Designing a minibinder against a phosphonate transporter

The chemical problem at this site is a mixed surface. Helices, strands and loops place oily side chains beside charged ones and exposed backbone, so a binder has to cover nonpolar patches without stranding polar groups away from water. The target is a phosphonate transporter from Pseudomonadota, possibly just one domain of it.

Target sequence: MQNISHALETLTNEQLNSLDFGVIGFDDEGMVKVYNAYESKVAGLSLESVIDADLFNSVAPCMNNFMVAQKIEDAIDESSELDEIMDYVLTLKMKPTRVKLRLLSSTQLTYSYVLILRS

The starting binder, a helical design of 68 residues: ELDLIEEEVKEVEKLYKLIKKYDPEIAKTYKKQFDADYEHVGKDPKFTLKAIQFIVKEMENYYKELKQ

Structure prediction before any mutation:
């Protein structure tokens, strides 16, 4: 996961779907635009149900807080760079799982990203 | 909002101790998440309350599962 930030948006769909961690990309309005196969399988949500859905109000309300949603929104609003890794308890549709989240936002990226490493 | 927030502070302290007996690493991570949101209480108490209520509810649900 460490060296993906510069290459993330250059990956083919096949490469994106071969990653061993979850990738969620979303636009400035919070609508999901990127959702890789790893995350779809582990979270039990289809690509069809997640693409263009509201990430923080519908798909992952457990991340609608200061730690994740507000931090990314602030980076977007300030046009600042964000690359932060944190321990997090993720509760989507499944039992609580301790993960590492990586939050990415940059003026050089089309989307903001939440990367999810389940170990 | 401040009165409700103080109730959630009491609840998270109780739930932390209860969950810690079963799953100390998740308990620690939940508490860090709570504290990170709580730091914003002075700036935005309405959103702080919403965020910490979500965490406390998740901890309650998890504790109920641990007891089973």
């Amino acid at each position: 996961m460490q060296n993906i930030s510069h290459a993330l948006e250059t990956l083919t769909n096949e490469q994106l779907n071969s990653l061993d961690f979850g990738v969620i990309g979303f636009d400035d309005e919070g609508m999901v635009k990127v959702y890789n196969a790893y995350e779809s399988k582990v979270a039990g949500l289809s690509l069809e149900s997640v693409i263009d859905a509201d990430l923080f109000n519908s798909v992952a309300p457990c991340m609608n807080n200061f730690m994740v949603a507000q931090k990314i929104e602030d980076a977007i609003d300030e046009s600042s760079e964000l690359d932060e890794i944190m321990d997090y308890v993720l509760t989507l549709k499944m039992k609580p799982t301790r993960v590492k989240l990586r939050l990415l936002s940059s003026t050089q990226l089309t989307y903001s990203y939440v990367l999810i490493l389940r170990s | 909002e401040l009165d409700l927030i103080e109730e959630e502070v009491k609840e998270v302290e109780k739930l932390y101790k209860l969950i810690k007996k079963y799953d100390p690493e998740i308990a620690k991570t939940y508490k860090k998440q709570f504290d990170a949101d709580y730091e914003h209480v002075g700036k935005d108490p309405k959103f702080t309350l919403k965020a910490i209520q979500f965490i406390v509810k998740e901890m309650e649900n998890y504790y109920k599962e641990l007891k089973q």

Nothing here is measured in a lab; the structures and outcomes are all computed. Each candidate makes substitutions in the best binder so far, the incumbent, and is compared with it. Residues belong to the binder unless marked as the target's.

Candidate 1. The bottom line on methionine in place of His40 and asparagine in place of Phe47 is poorer predicted binding. Met40, in helix 2, rests on target Phe66 as histidine does. Phe47, in helix 3, spans the target's Asn64, Asn65 and Phe66 loop, whereas Asn47 reaches only Phe66. Lost coverage is the likelier cause, though the pair isn't separated.

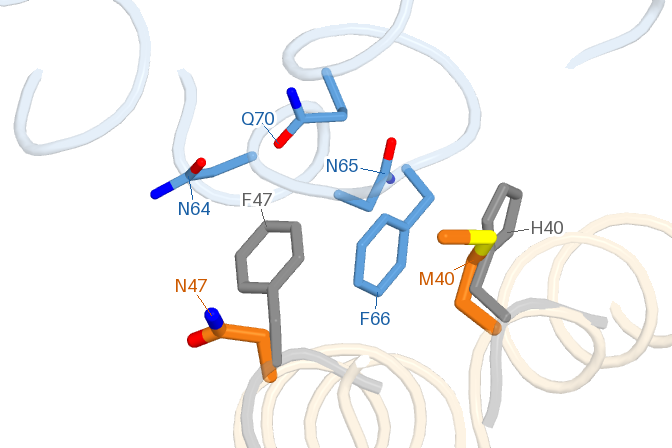
Asparagine in place of Phe47 and methionine in place of His40 near target Asn64, Asn65 and Phe66, with old side chains gray, new ones orange and target residues blue. Here and below, any dashes link polar atoms that lie close in one sampled model; only those that persist from model to model count as bonds in the text.

Candidate 2. With methionine in place of Tyr30 and asparagine in place of His40, the predicted change in binding is essentially none. These helix 2 positions keep their respective partners, target Val89 and Phe66, suggesting that neither needs a ring. Elsewhere, Ile26 settles against target Val89 and Pro96, while Thr29 leaves target Asp87. The starting design stays.

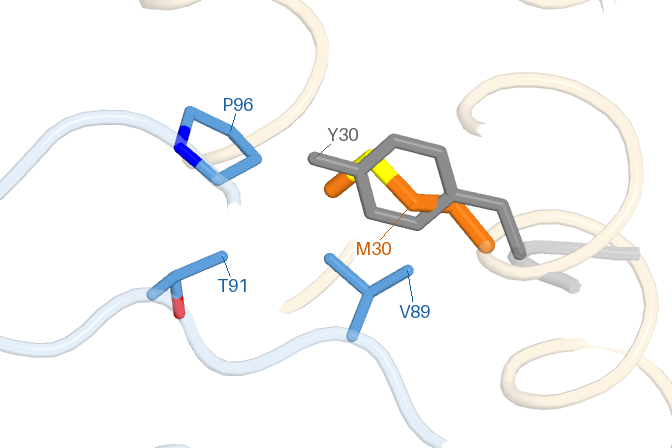
Methionine in place of Tyr30, with target Val89, Thr91 and Pro96.

Candidate 3. Binding after putting tyrosine in place of Phe47 and asparagine in place of Glu58 is predicted to be much weaker. Tyr47 keeps the loop covered and adds hydrogen bonds to target Asn64 and the backbone of target Asn65. Asn58, in helix 3, still touches target Thr91. These contacts don't explain the drop, but they show that extra hydrogen bonds are no guarantee of a better design.

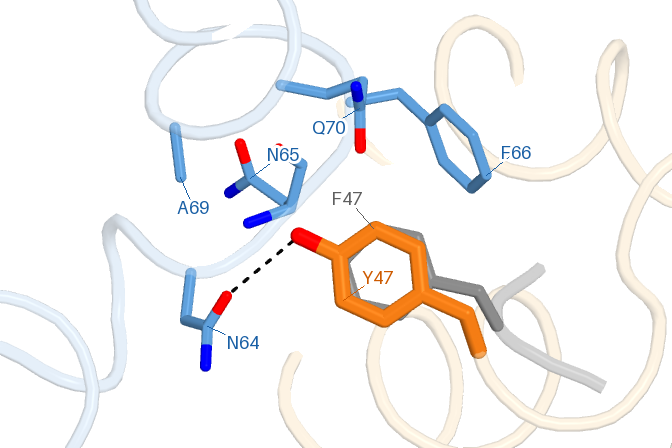
Tyrosine in place of Phe47, with target Asn64, Asn65 and Phe66.

Candidate 4. Compared with the incumbent, the binder with threonine in place of Ile26 and arginine in place of Lys43 shows a gain in predicted affinity. Both lie in helix 2. Ile26 only grazes the target, while Thr26 sits against target Arg98 and hydrogen bonds to it. Lys43 has no stable partner, while the longer Arg43 reaches target Gln70 and forms a salt bridge with target Asp74. Either new polar pairing could be responsible, and both substitutions carry forward.

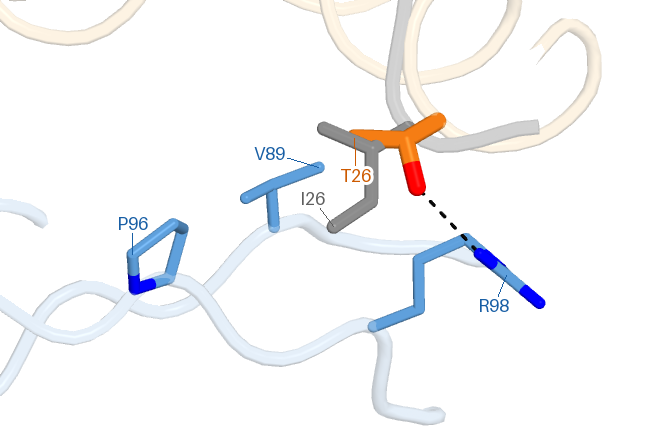
Threonine in place of Ile26, with target Val89, Pro96 and Arg98.

Candidate 5. Leucine in place of Phe47, together with tryptophan in place of Tyr62, comes down to poorer predicted binding. Trp62, in helix 3, keeps tyrosine's contact with target Pro96. Leu47 retains target Phe66 but gives up Asn64 and Asn65, so being hydrophobic may not replace a broad, flat ring. Thr26 also loses its packing against target Arg98, and Phe54 against target Pro61.

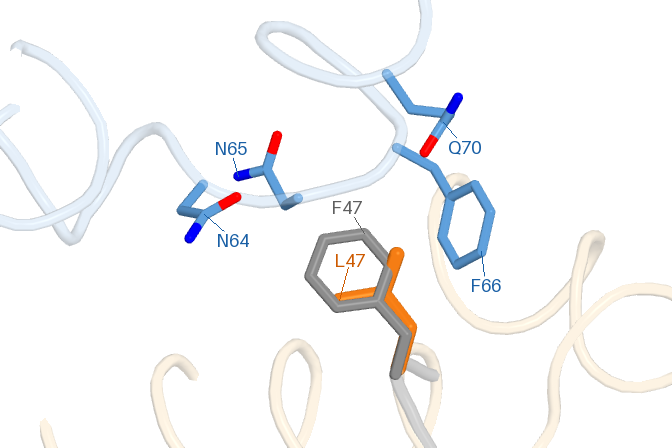
Leucine in place of Phe47, with target Asn64, Asn65 and Phe66.

Candidate 6. For alanine in place of Thr29 and isoleucine in place of Phe54, the predicted change in binding is a decrease. Thr29, in helix 2, lies across the target strand at Asp87, Tyr88 and Val89, which alanine scarcely reaches. Ile54, in helix 3, largely withdraws from target Pro61 and Cys62, where the ring rests. Asp37 also loses a hydrogen bond to the backbone of target Met67. Both smaller side chains plausibly leave gaps.

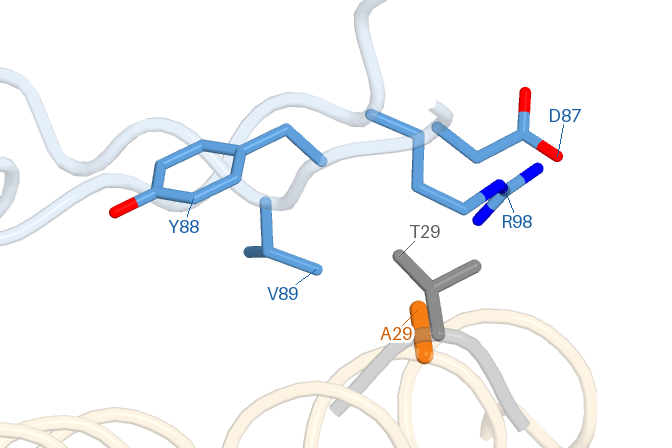
Alanine in place of Thr29, with target Asp87, Tyr88, Val89 and Arg98.

Candidate 7. Binding with isoleucine in place of Thr29 and alanine in place of Thr48 is predicted to be stronger. Ile29 keeps the strand contacts and extends to target Arg98, while position 48, in helix 3, only brushes target Phe66 either way. That points to the larger, oilier residue at 29 filling the space better, despite lost contacts at Thr26, Gln33 and Asp37. This becomes the incumbent.

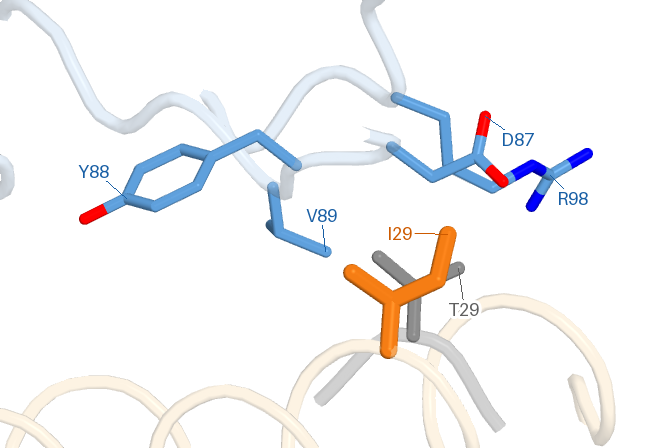
Isoleucine in place of Thr29, with target Asp87, Tyr88, Val89 and Arg98.

Candidate 8. Against the incumbent, the binder with arginine in place of Glu11 and alanine in place of Ile29 shows a large loss of predicted affinity. Position 11, in helix 1, has no lasting target contact before or after. Ala29 abandons the patch from target Asp87 to Val89, along with Arg98, keeping only a faint touch on Val89. Gln33 regains contact with that valine, but the missing bulk probably dominates.

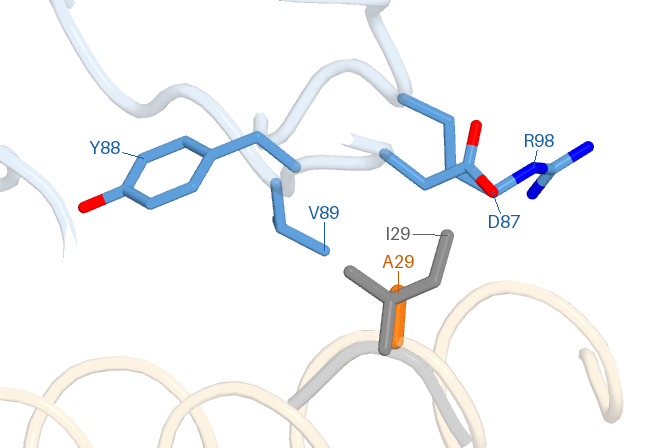
Alanine in place of Ile29, with target Asp87, Tyr88, Val89 and Arg98.

Candidate 9. The bottom line on asparagine in place of His40 and tyrosine in place of Phe54 is improved predicted binding. Asn40 stays on target Phe66, which Arg43 now joins, and Tyr54 keeps a ring against target Pro61 and Cys62. Asn40 brings no gain in candidate 2, hinting at the tyrosine, but Arg43 is absent there, so the credit is uncertain. Both are kept.

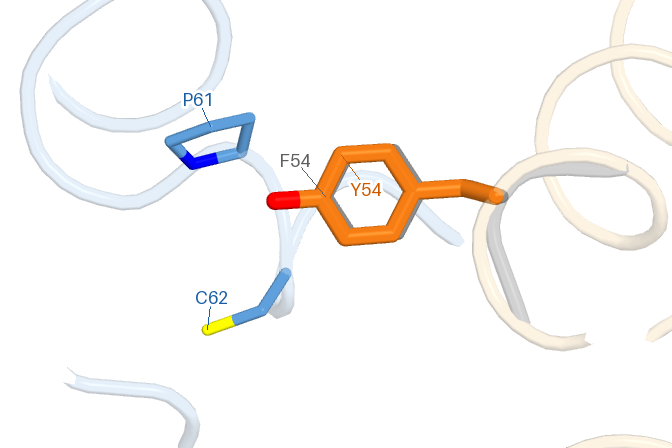
Tyrosine in place of Phe54, with target Pro61 and Cys62.

Candidate 10. Lysine in place of Glu25 and methionine in place of Tyr30 give no real change in predicted binding. Lys25, in helix 2, leans on target Arg98 despite the reversed charge, and Met30 still covers target Val89. Glu58 loses its hydrogen bond to target Thr91 without evident cost. The incumbent stands.

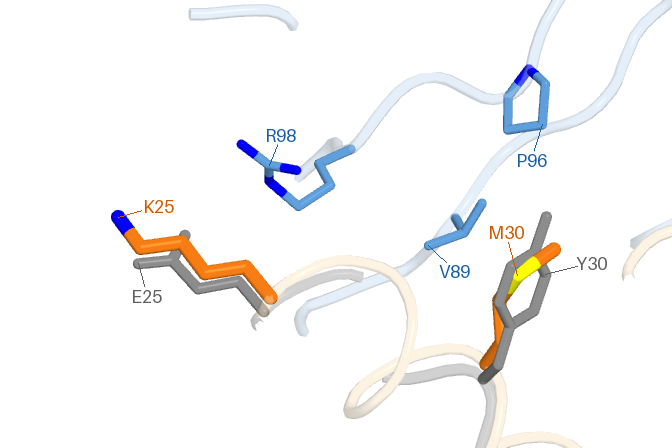
Methionine in place of Tyr30 and lysine in place of Glu25, with target Val89, Pro96 and Arg98.

Candidate 11. Binding with alanine in place of Gln33 and histidine in place of Asp37 is predicted to be far weaker. In the incumbent's helix 2, Gln33 lies against target Met67 and Tyr88 and hydrogen bonds to the backbone of target Val89, while Asp37 bonds to the backbone of target Phe66. The candidate cannot be placed reliably, so its contacts are unknown. Losing partners for exposed backbone is a reasonable explanation.

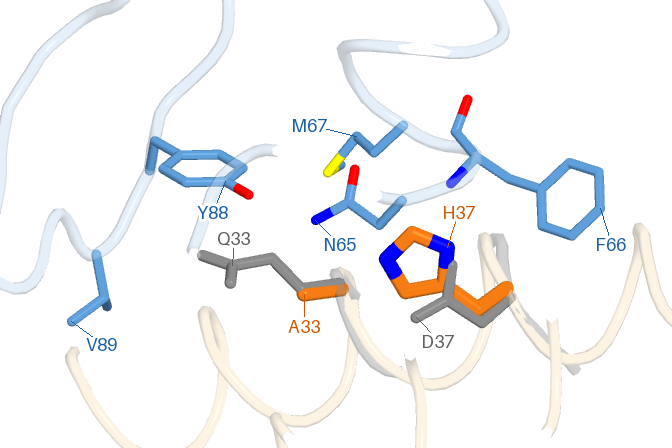
Histidine in place of Asp37 and alanine in place of Gln33, laid onto the earlier design's pose beside target Phe66, Met67, Tyr88 and Val89.

Candidate 12. Relative to the incumbent, the binder with glutamate in place of Asp23 and valine in place of Phe47 shows a steep loss of predicted affinity. Asp23, in a loop, forms a salt bridge with target Arg98; Glu23 has the same charge but hardly touches it. Glu25's contact and Thr26's hydrogen bond to that arginine go too. Val47 holds only target Phe66, which Arg43 leaves. Either disrupted patch could account for the result.

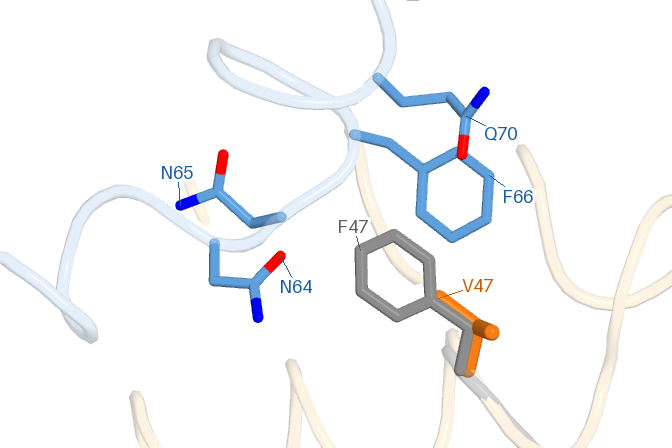
Valine in place of Phe47, with target Asn64, Asn65 and Phe66.

Candidate 13. Leucine in place of Glu58 and aspartate in place of Glu65 add up to much poorer predicted binding. In the incumbent's helix 3, Glu58 hydrogen bonds to target Thr91, while Glu65 merely skims target Met94, Lys95 and Pro96. No dependable pose emerges for the candidate. Position 58 is the likelier cause, although candidate 10 suggests that the hydrogen bond alone isn't the reason.

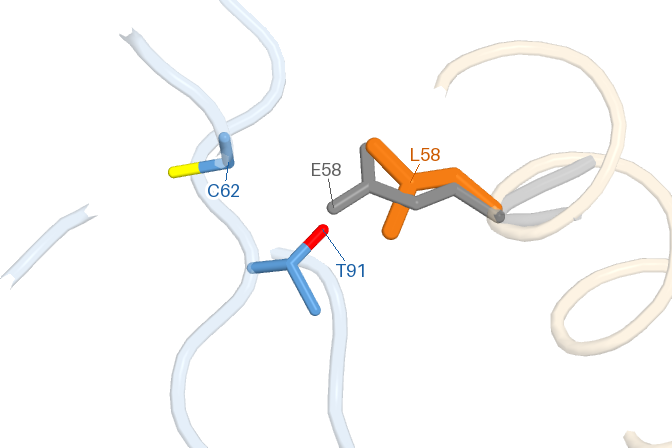
Leucine in place of Glu58, laid onto the earlier design's pose beside target Cys62 and Thr91.

Candidate 14. With leucine in place of Glu65 and threonine in place of Lys67, the predicted change in binding is negligible. Leu65 makes firmer contact with target Lys95, while position 67 has no steady partner either way. This end of helix 3 seems peripheral, and neither substitution is kept.

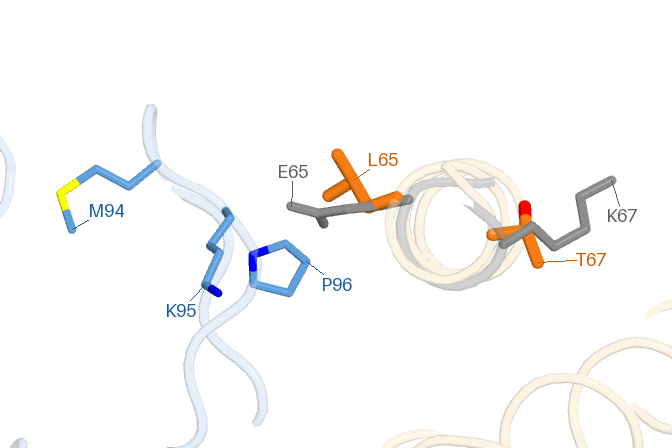
Leucine in place of Glu65 and threonine in place of Lys67, with target Met94, Lys95 and Pro96.

Candidate 15. Binding with lysine in place of Glu25 and leucine in place of Lys31 is predicted to be about the same. Position 31, in helix 2, doesn't engage the target with either residue. Lys25 again rests on target Arg98, suggesting that this contact depends little on charge. The incumbent remains.

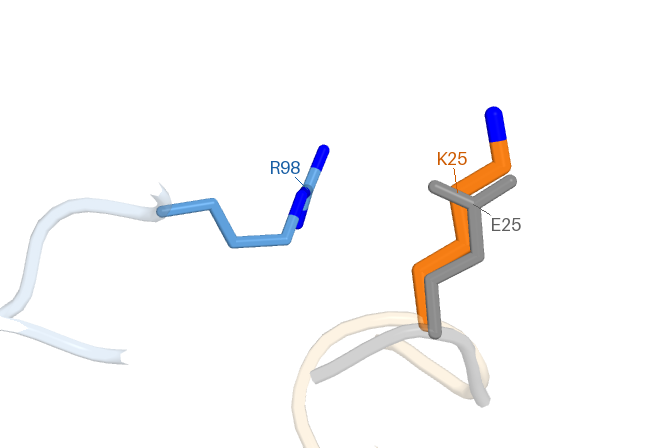
Lysine in place of Glu25, with target Arg98.

Candidate 16. Compared with the incumbent, the binder with phenylalanine in place of Asn40 and asparagine in place of Phe47 shows a large loss of predicted affinity. Phe40 touches target Phe66, as asparagine does, and Asp44 takes over from Arg43 against that residue. Asn47 again leaves target Asn64 and Asn65 uncovered. A ring at 40 apparently cannot stand in for the one at 47.

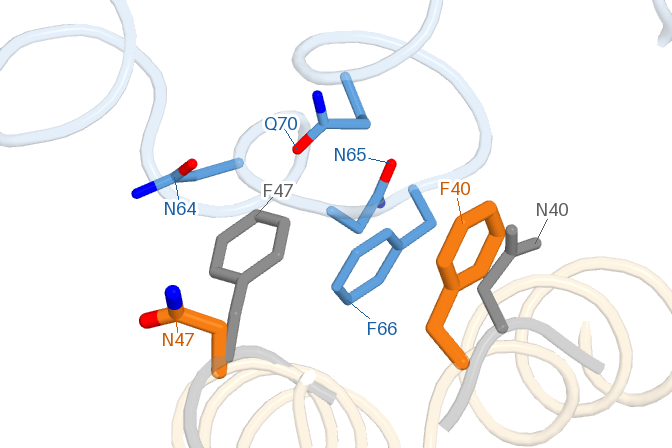
Asparagine in place of Phe47 and phenylalanine in place of Asn40, with target Asn64, Asn65 and Phe66.

Candidate 17. The bottom line on methionine in place of Tyr30 and phenylalanine in place of Gln33 is poorer predicted binding. Met30 keeps target Val89 and adds Pro96. Phe33 still fits against target Met67 and Tyr88 but cannot hydrogen bond to the backbone of target Val89. Glu58 also loses its bond to target Thr91. Candidate 10 tolerates both that loss and Met30, so Phe33 is the probable cause.

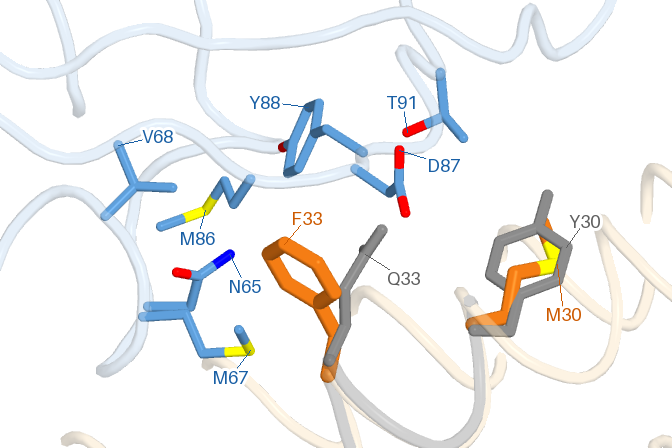
Phenylalanine in place of Gln33 and methionine in place of Tyr30, with target Met67, Asp87, Tyr88 and Thr91.

The overall best is candidate 9, carrying Thr26, Ile29, Asn40, Arg43, Ala48 and Tyr54. Its interface is modelled with confidence, and its predicted binding is far better than the starting design's.

Final sequence: ELDLIEEEVKEVEKLYKLIKKYDPETAKIYKKQFDADYENVGRDPKFALKAIQYIVKEMENYYKELKQ

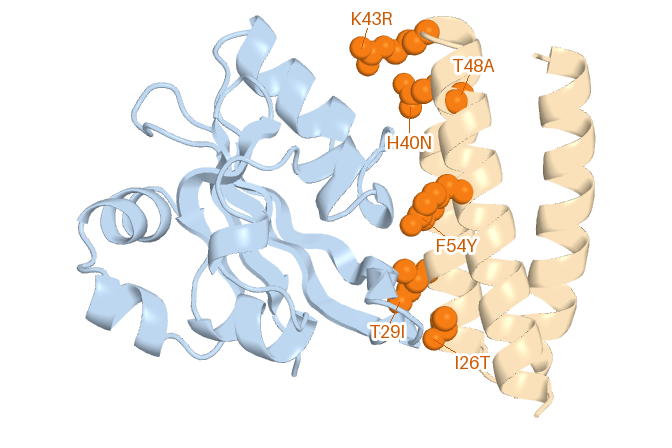
The final complex, with the target pale blue, the binder pale orange and side chains that differ from the start as orange spheres.

So what does this target want? Because substitutions come in pairs, individual preferences are inferences. For packing, the predictions favor a bulky hydrophobic residue such as Ile29 on the target's Asp87 to Val89 strand, phenylalanine at 47 across its Asn64 to Phe66 loop, and an aromatic ring at 54 over its Pro61 and Cys62. For polar contacts, they favor Gln33 and Asp37 meeting target backbone, Asp23 and Thr26 around target Arg98, Arg43 opposite target Asp74, and Glu58 beside target Thr91. Positions 25, 30, 31, 65 and 67 accept some variation, and a small polar residue suffices at 40. The predictions argue against shrinking 29 or 54, replacing Phe47 or Glu58, and trading a backbone hydrogen bond for packing alone.